Shaping a nanobody against a thiol:disulfide interchange protein

A helix-borne glutamine, able both to donate and to accept hydrogen bonds, is the landmark of the site considered here. It belongs to a thiol:disulfide interchange protein from Planctomycetia, of which the sequence below may be a single domain. The binder is a nanobody of 120 residues. All structures and outcomes that follow are computed predictions, untested at the bench.

Target sequence: MVHLALAFLFAVTGNSNAPLTYEEAFAKADKEKKPLLILVGARWCASCQVMKRDTIEPMKESGELKDVVVTLIDKDERPELAQQLMKGETLPQVILFSRSGDGWKRLSLTGMQSKPRMVELLGRARVIPTRTLR

Starting nanobody: QVQLQESGGGLVQAGGSLRLSCAASGSTISNMPMGWYRQAPGKQRELVAHSLPGGITDYADSVKGRFTISRDNAKNTVYLQMNSLKPEDTAVYYCNALRLYGSGGEEAYWGQGTQVTVSS

Predicted structure:
């Protein structure tokens, strides 16, 4: 009976490949002690879509985001959460939370960002580097 | 439904301190993003401070270093400690709680507000 095997496959794929919500991304970043990178945008924001396609996706493909948890927030879907996270009204916004001692450090950029600017941001956001544990 | 009740506002001299409280009922707030907003006459509402689950906090630049948001999950309450108050801090202060849904939506709950007036 083939339908039993398909049922197991659907359960696994339903949890692993969906884009992370903010709450899922935060929980993962906290548990794994990784930085949390948040892109705040809107579907009508052309520069937000360009940044996703031309900067974020290539950085994922190159492995430059492998140690960072990434989530996207749609300002129209979650307006109050977006307002809590944003500084000002300009889109897109890039917000990076990283561990700093026992707390979190926030770094952010406003407007569309190039890959070099993103690499610079990530370099400033070290979680807990140790040369002996790699 | 979540119901939020602010308290602790009032009249205070510049340089003074106040502590605002936001007591929640109807649901626990431990897993909700919480925020303090303020609105002065003729101005847009602005975020002053927020507290995310897991201990992330952040502040508007104008209050950073002077205001502290905190939670007491056992009392289902969020606080805003306001120190070194200035006349420009005069506003109605609102507490906010967000319920986040797995589908990507949200539901916002607001208190009625508490007046803070800072005199010179």
């Amino acid at each position: 009976m083939v339908h039993l095997a398909l049922a197991f496959l659907f359960a696994v794929t339903g949890n692993s490949n969906a884009p992370l919500t903010y709450e899922e991304a935060f929980a993962k970043a906290d548990k794994e002690k990784k930085p949390l990178l948040i892109l705040v945008g809107a579907r009508w924001c052309a520069s937000c879509q360009v940044m996703k396609r031309d900067t974020i996706e290539p950085m994922k493909e190159s492995g430059e985001l492998k140690d960072v948890v990434v989530t996207l927030i749609d300002k129209d879907e979650r307006p109050e959460l977006a307002q809590q996270l944003m500084k000002g009204e300009t889109l897109p916004q890039v917000i990076l939370f990283s561990r700093s001692g026992d707390g979190w450090k926030r770094l952010s950029l406003t407007g569309m960002q190039s890959k070099p600017r993103m690499v610079e941001l990530l370099g400033r956001a070290r979680v807990i580097p140790t040369r002996t544990l790699r | 439904q979540v119901q939020l009740q602010e308290s602790g506002g009032g009249l205070v001299q510049a340089g003074g301190s106040l502590r605002l409280s936001c007591a929640a009922s109807g649901s626990t707030i431990s897993n909700m993003p919480m925020g303090w907003y303020r609105q002065a006459p003729g101005k847009q509402r602005e975020l002053v401070a927020h507290s995310l689950p897991g201990g992330i906090t952040d502040y508007a630049d104008s209050v950073k270093g002077r205001f502290t948001i905190s939670r007491d999950n056992a009392k289902n309450t969020v606080y805003l400690q306001m120190n070194s108050l200035k006349p420009e801090d005069t506003a109605v202060y609102y507490c906010n709680a967000l319920r986040l849904y797995g589908s990507g939506g949200e539901e916002a709950y607001w208190g009625q507000g508490t007046q803070v007036t800072v005199s010179s």

Residues are numbered sequentially along each chain, rather than by an antibody numbering scheme. The target's glutamine is Gln84, which shares a helix with Glu80 and Leu81 and has the loop residues Arg78 and Lys87 to either side. Another helix supplies Tyr22, Glu23 and Phe26, and strands supply Phe97, Trp104 and Arg106. At the outset, the nanobody's CDR3 loop lies along Arg78, Glu80 and Leu81, while CDR2 reaches the aromatic residues and Lys87. Both loops touch Gln84.

Each variant carries one or more substitutions in the nanobody and is compared with the reference, the best design up to that point. The starting nanobody is the first reference.

Gly104Pro, in CDR3, is predicted to impair binding. The glycine makes a backbone hydrogen bond to the target's Arg78, whereas the variant cannot be placed on the target with confidence. Proline restricts the backbone and has no amide hydrogen, so it may prevent the loop from taking the shape this bond requires.

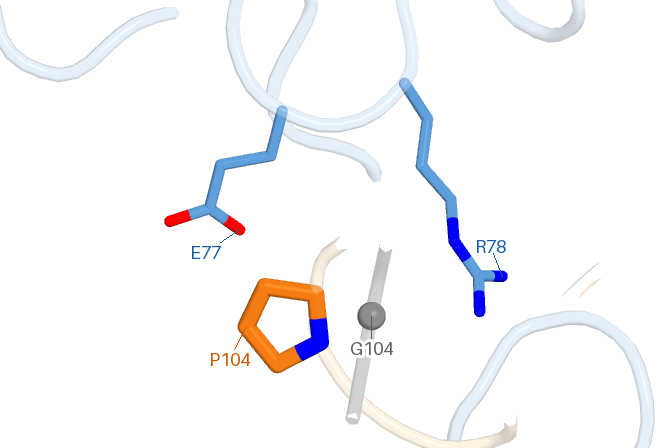
Gly104Pro near the target's Glu77 and Arg78, with the old side chain in gray, the new one in orange and target residues in blue. Only one of the repeated predictions is pictured each time, with dashes for its possible hydrogen bonds; the text goes by what most predictions agree on, which may be fewer bonds.

Glu106Phe, also in CDR3, is expected to hurt badly. The glutamate rests against the target's Arg78 and Glu80 and hydrogen-bonds to the backbone of Glu80 and Leu81. No reliable binding mode emerges with phenylalanine. A carboxylate suits the exposed amide groups near the start of a helix, and a phenyl ring probably leaves them without a partner.

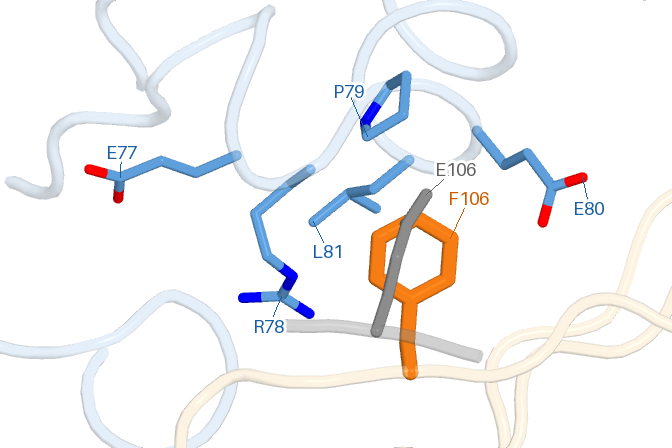
Glu106Phe beside target residues Arg78, Glu80 and Leu81.

Ile56Val, in CDR2, underperforms in silico. Isoleucine sits against the target's aromatic cluster of Phe26, Phe97 and Trp104. Valine is only one carbon smaller, yet the variant's placement becomes uncertain, which suggests that the side chain needs enough reach to cover these rings.

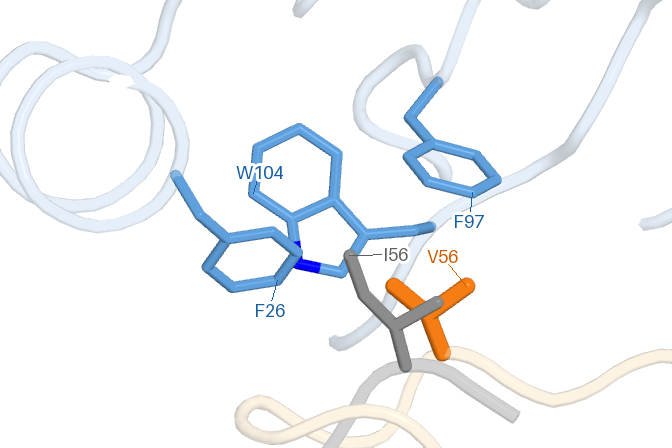
Ile56Val with the target's Phe26, Phe97 and Trp104.

Combining Pro53Trp in CDR2 with Leu100Arg in CDR3 is predicted to be severely damaging. Pro53 only grazes the target's Phe26, while Leu100 nestles among Tyr22, Glu23, Arg78 and Leu81. The variant yields no trustworthy complex. Tryptophan may be too bulky, or arginine may be unwelcome beside the positive Arg78, but the two effects cannot be separated.

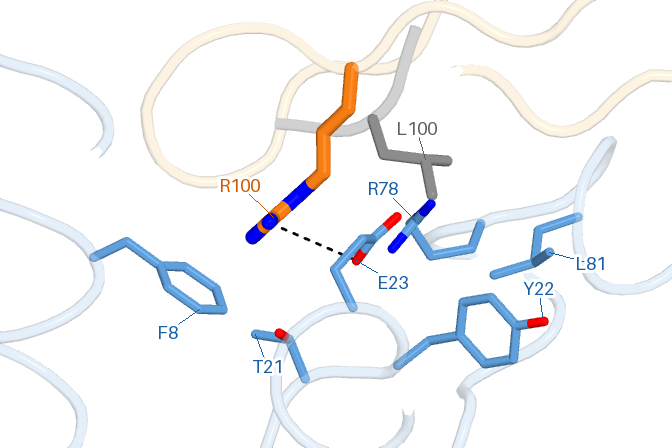
Leu100Arg among target residues including Tyr22, Glu23, Arg78 and Leu81.

With Ala108Gly in CDR3, the nanobody is expected to be a weaker binder. The alanine makes only glancing contact with the target's Glu80, and the glycine variant has no dependable orientation. So small a contact hardly explains the result, though added flexibility at the base of the loop might.

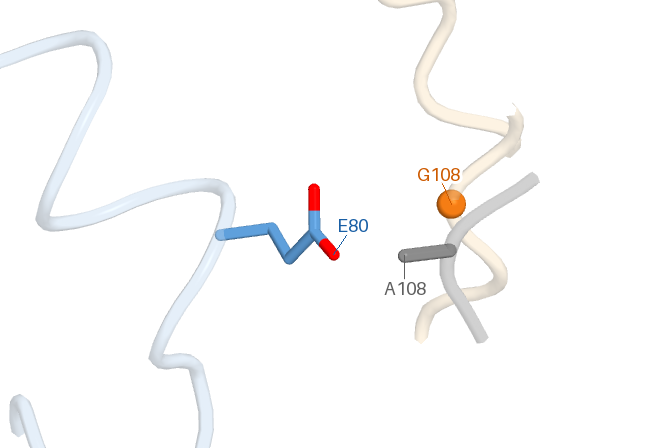
Ala108Gly next to the target's Glu80.

Glu106Trp is predicted to impair binding greatly. As with phenylalanine, the complex cannot be modelled with confidence. Tryptophan can donate a hydrogen bond but cannot replace glutamate as an acceptor for the target's backbone at Glu80 and Leu81. Both aromatic variants point to a need for the carboxylate, a lack of room for a ring, or both.

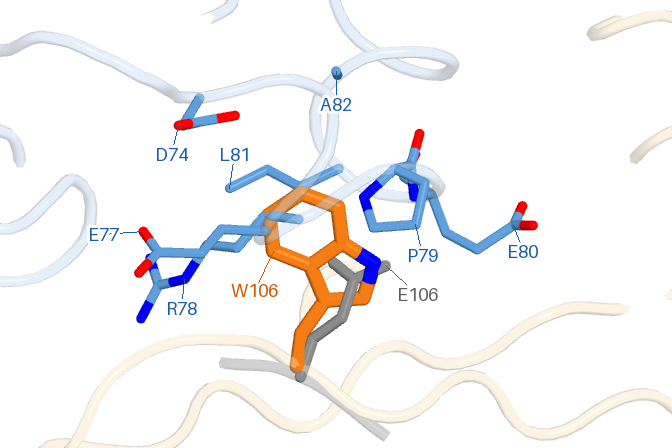
Glu106Trp laid onto the earlier design's pose, near the target's Arg78, Pro79, Glu80 and Leu81.

Gly105Trp, next door in CDR3, is expected to hurt. This glycine also hydrogen-bonds through its backbone to the target's Arg78, and the variant's position on the target is unresolved. A loop that binds through its main chain must approach closely, and a large indole plausibly obstructs it.

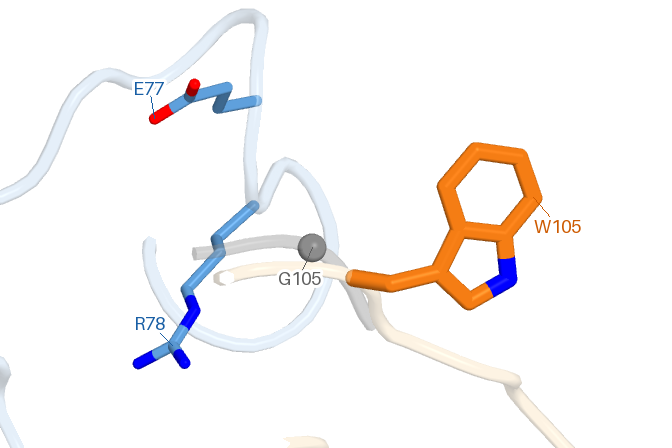
Gly105Trp laid onto the earlier design's pose, beside the target's Glu77 and Arg78.

Gly35Gln, in CDR1, underperforms by a wide margin in silico. The glycine just brushes the target's Gln84, and no convincing complex forms with glutamine in its place. Although two glutamines could in principle hydrogen-bond, the nanobody may need the empty space here to receive the target's side chain.

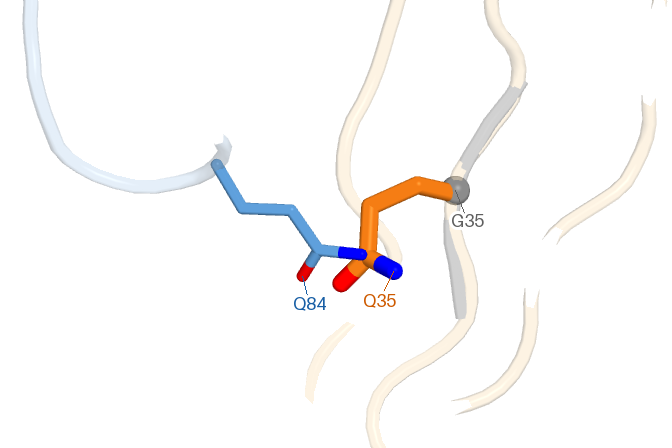
Gly35Gln laid onto the earlier design's pose, facing the target's Gln84.

Pro53Leu is predicted to improve binding. Where proline scarcely meets the target's Phe26, leucine lies against Tyr22, Glu23 and Phe26 together. Its longer nonpolar side chain probably buries more of this helix face. The variant becomes the reference, with Leu53 carried forward.

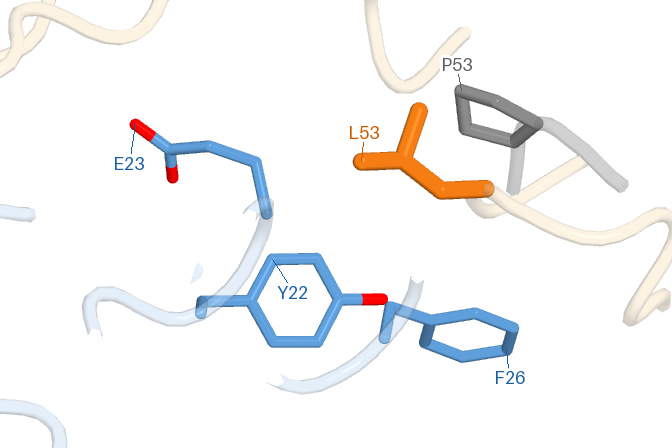
Pro53Leu against the target's Tyr22, Glu23 and Phe26.

Leu53Ala is expected to give a weaker binder. Alanine keeps the contact with the target's Phe26 but falls short of Tyr22 and Glu23. The nanobody's Leu52 picks up a contact with Phe97, without making up the difference. This supports the inference that leucine contributes through its reach, and not merely by replacing proline.

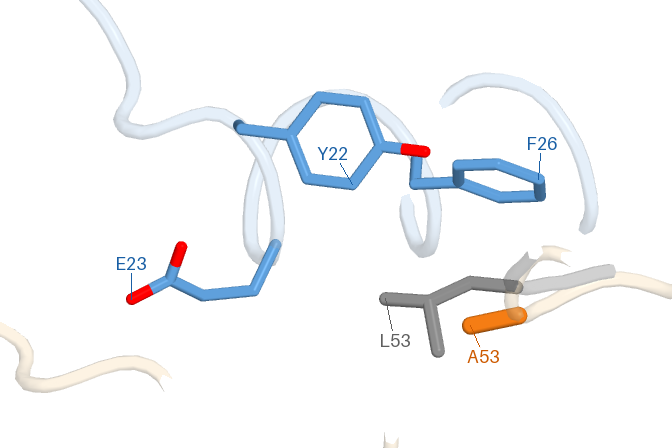
Leu53Ala with the target's Tyr22, Glu23 and Phe26.

The CDR2 pair Gly54Tyr and Ile56Tyr outperforms the reference in silico. Gly54 hardly touches the target, but Tyr54 spreads over Phe26, Ala27 and Asp30 and makes a backbone hydrogen bond to Trp104. Tyr56 keeps isoleucine's contacts with Phe97 and Trp104 while giving up Phe26, and the nanobody's Pro33 loses touch with Leu81. The rings seem to divide a broad aromatic surface between them, although neither can be credited alone. Both are retained in the new reference.

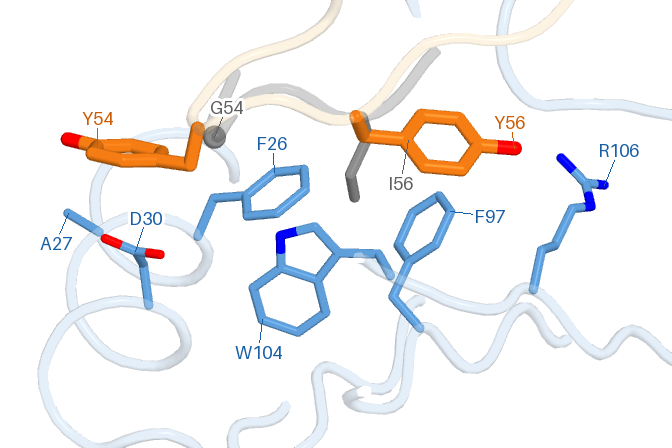
Gly54Tyr and Ile56Tyr with the target's Phe26, Ala27, Asp30, Phe97, Trp104 and Arg106.

Leu100Lys is predicted to be highly damaging. Lysine abandons leucine's contacts with the target's Tyr22, Glu23, Arg78 and Leu81 and touches Thr21 instead. The nanobody's Tyr101 and Gly105 lose their backbone hydrogen bonds to Arg78, although Glu106 gains a salt bridge to it. A long, positive side chain appears ill suited to a partly nonpolar niche bordered by arginine.

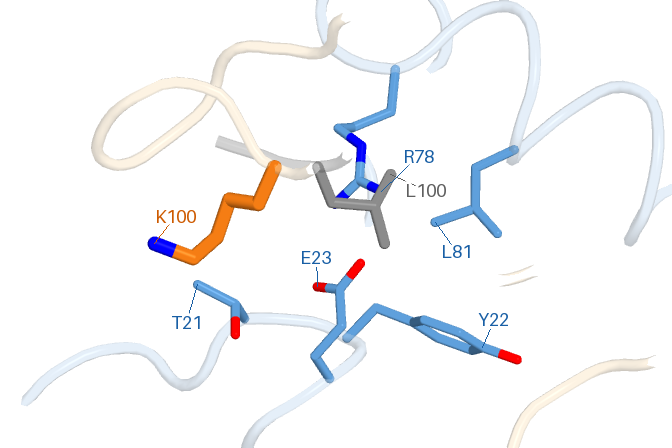
Leu100Lys among the target's Thr21, Tyr22, Glu23, Arg78 and Leu81.

Tyr54Gly together with Asp58Gln, both in CDR2, is expected to hurt. Glycine preserves the backbone bond to the target's Trp104 but uncovers Phe26, Ala27 and Asp30. Gln58 trades aspartate's salt bridge with Lys87 for a hydrogen bond to the backbone of Gln84, and the framework's Tyr37 loses its own bond to Gln84. The missing ring is a plausible cause, but the pair does not establish it.

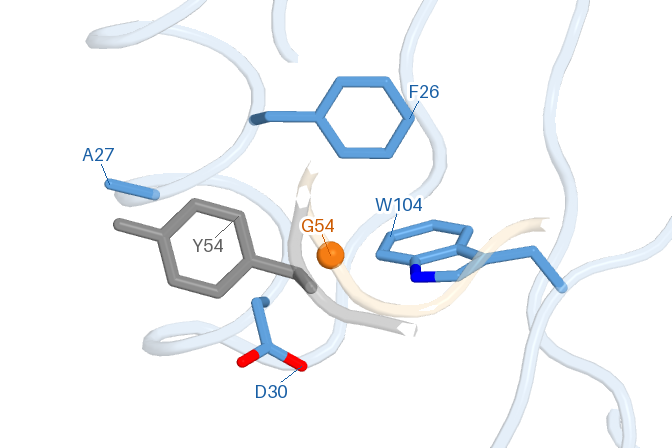
Tyr54Gly beside the target's Phe26, Ala27, Asp30 and Trp104.

Pairing Tyr54Gly with Leu100Lys is predicted to impair binding. Gly54 is left with a faint contact to the target's Phe26. Lys100 again moves to Thr21, with the same losses and gain around Arg78, and the nanobody's Pro33 returns to Leu81. The penalty is smaller than for Leu100Lys alone, which the contacts do not clearly explain. Effects of substitutions evidently need not add up.

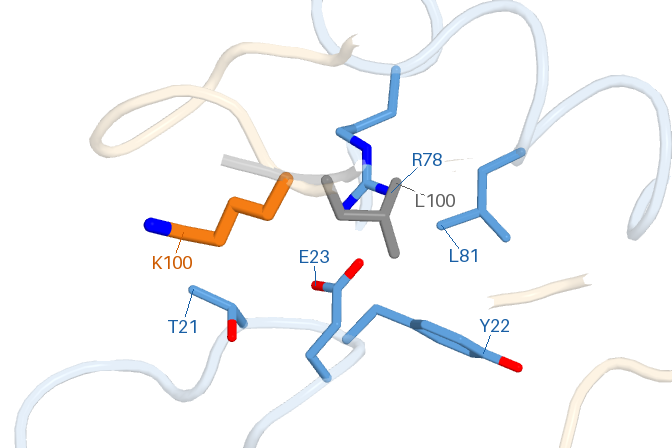
Leu100Lys with the target's Thr21, Tyr22, Glu23, Arg78 and Leu81.

His50Ala, in CDR2, is predicted to be advantageous. Both histidine and alanine rest against the target's Gln84, so the contact changes lie elsewhere. The nanobody's Leu52 now meets Gln84, Pro33 meets Leu81, and Asp58 forms a salt bridge with Arg106. Removing the imidazole may let the surfaces settle closer together. Ala50 joins the reference.

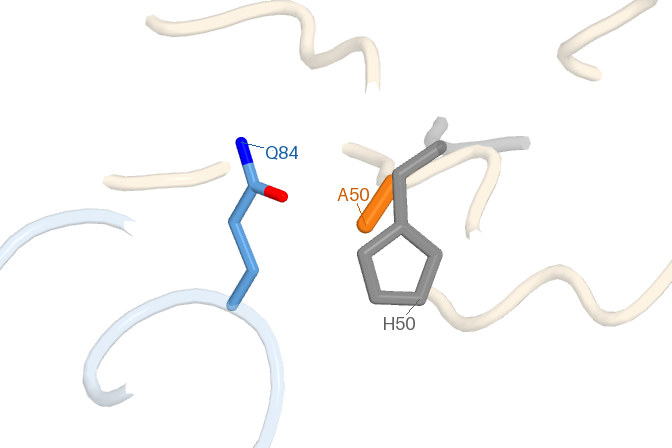
His50Ala facing the target's Gln84.

With Tyr54Leu and Tyr56Thr, the nanobody is expected to be a much weaker binder. Leu54 still touches the target's Phe26 and Asp30 but misses Ala27. Thr56 touches Phe26, Phe97 and Trp104 but lacks tyrosine's contact with Arg106. Since many of the same partners remain, the cost may lie in how fully they are covered, with smaller side chains a poor substitute for flat rings. The share due to each position is unknown.

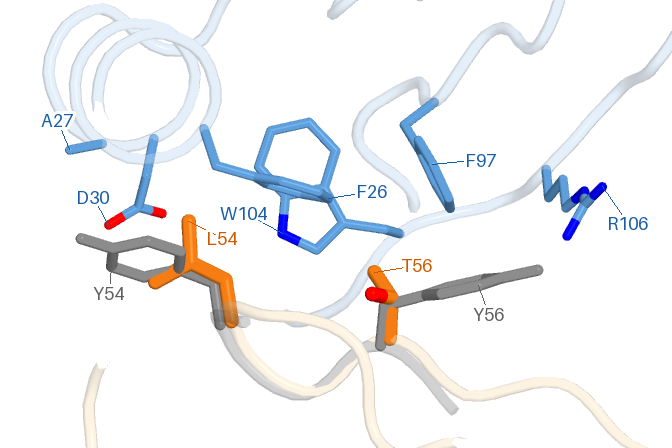
Tyr54Leu and Tyr56Thr with the target's Phe26, Ala27, Asp30, Phe97, Trp104 and Arg106.

Asp58Gln combined with Leu100Pro is expected to help. Gln58 gives up salt bridges to the target's Lys87 and Arg106, but it lies against Lys87 and hydrogen-bonds to both Arg106 and the backbone of Gln84. Pro100 keeps Glu23 as a partner and exchanges Arg78 and Leu81 for Thr21, while the nanobody's Pro33 gains Tyr22 and Glu23. Its Tyr101 and Gly104 lose backbone bonds to Arg78, and Tyr37 loses a bond to Glu80.

Lysine at position 100 also costs backbone bonds to Arg78, so such losses alone are unlikely to decide the outcome. Proline is compact and uncharged and may steady the loop. Gln58 has also appeared in an underperforming pair, and neither substitution is isolated here. Both pass into the reference.

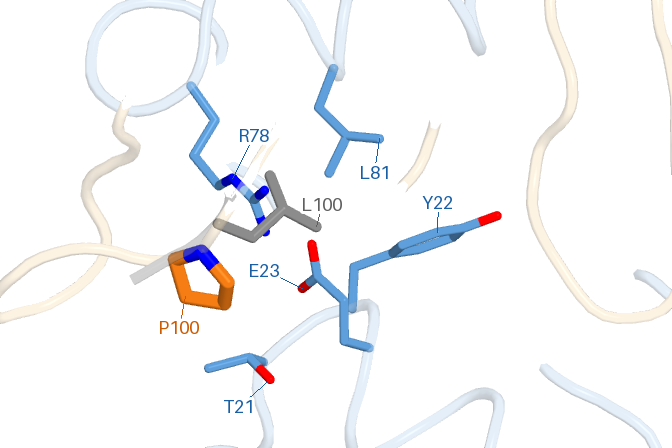
Leu100Pro among the target's Thr21, Tyr22, Glu23, Arg78 and Leu81.

Leu52Phe, in CDR2, underperforms sharply in silico. Both side chains contact the target's Gln84 and Leu85, but with phenylalanine the backbone hydrogen bond to Tyr22 disappears, as does the contact between the nanobody's Leu53 and Tyr22. The larger ring probably wedges the loop away from that helix. The reference is unchanged.

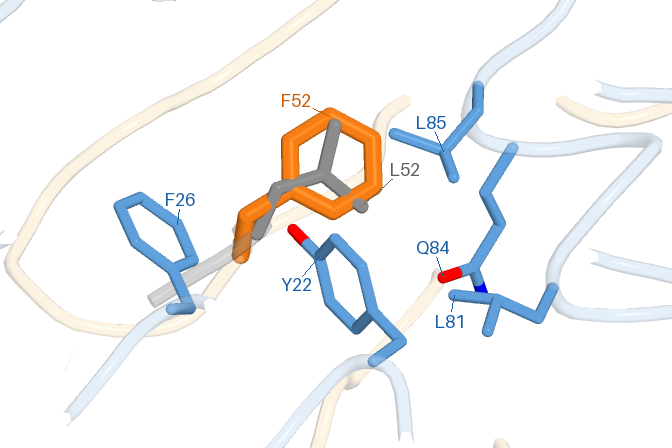
Leu52Phe with the target's Tyr22, Phe26, Leu81, Gln84 and Leu85.

The best design overall carries His50Ala, Pro53Leu, Gly54Tyr, Ile56Tyr, Asp58Gln and Leu100Pro. It is expected to be a far stronger binder than the starting nanobody, and its interface is modelled with confidence.

Final nanobody: QVQLQESGGGLVQAGGSLRLSCAASGSTISNMPMGWYRQAPGKQRELVAASLLYGYTQYADSVKGRFTISRDNAKNTVYLQMNSLKPEDTAVYYCNALRPYGSGGEEAYWGQGTQVTVSS

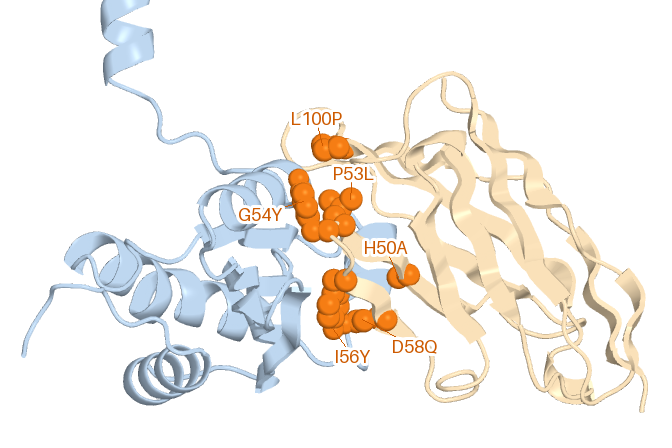
The whole final complex, with the target in pale blue, the nanobody in pale orange and side chains that differ from the start as orange spheres.

For this target, the predictions favor broad coverage of the aromatic surface by CDR2. That means leucine at nanobody position 53 against the target's Tyr22, Glu23 and Phe26, and a pair of tyrosines at 54 and 56 spanning Phe26, Phe97 and Trp104. Around the target's Gln84 they favor room, with glycine at nanobody position 35, alanine at 50 and leucine rather than phenylalanine at 52, while Tyr37 and Asn96 supply hydrogen bonds. In CDR3 they favor glutamate at 106 for the target's backbone at Glu80 and Leu81, along with glycines at 104 and 105 and alanine at 108. Proline at 100 and glutamine at 58 are supported only as a pair. The changes to avoid are positive charge at 100, aromatic rings at 105 or 106, extra bulk facing Gln84, and trimming the side chains that cover the target's aromatic residues.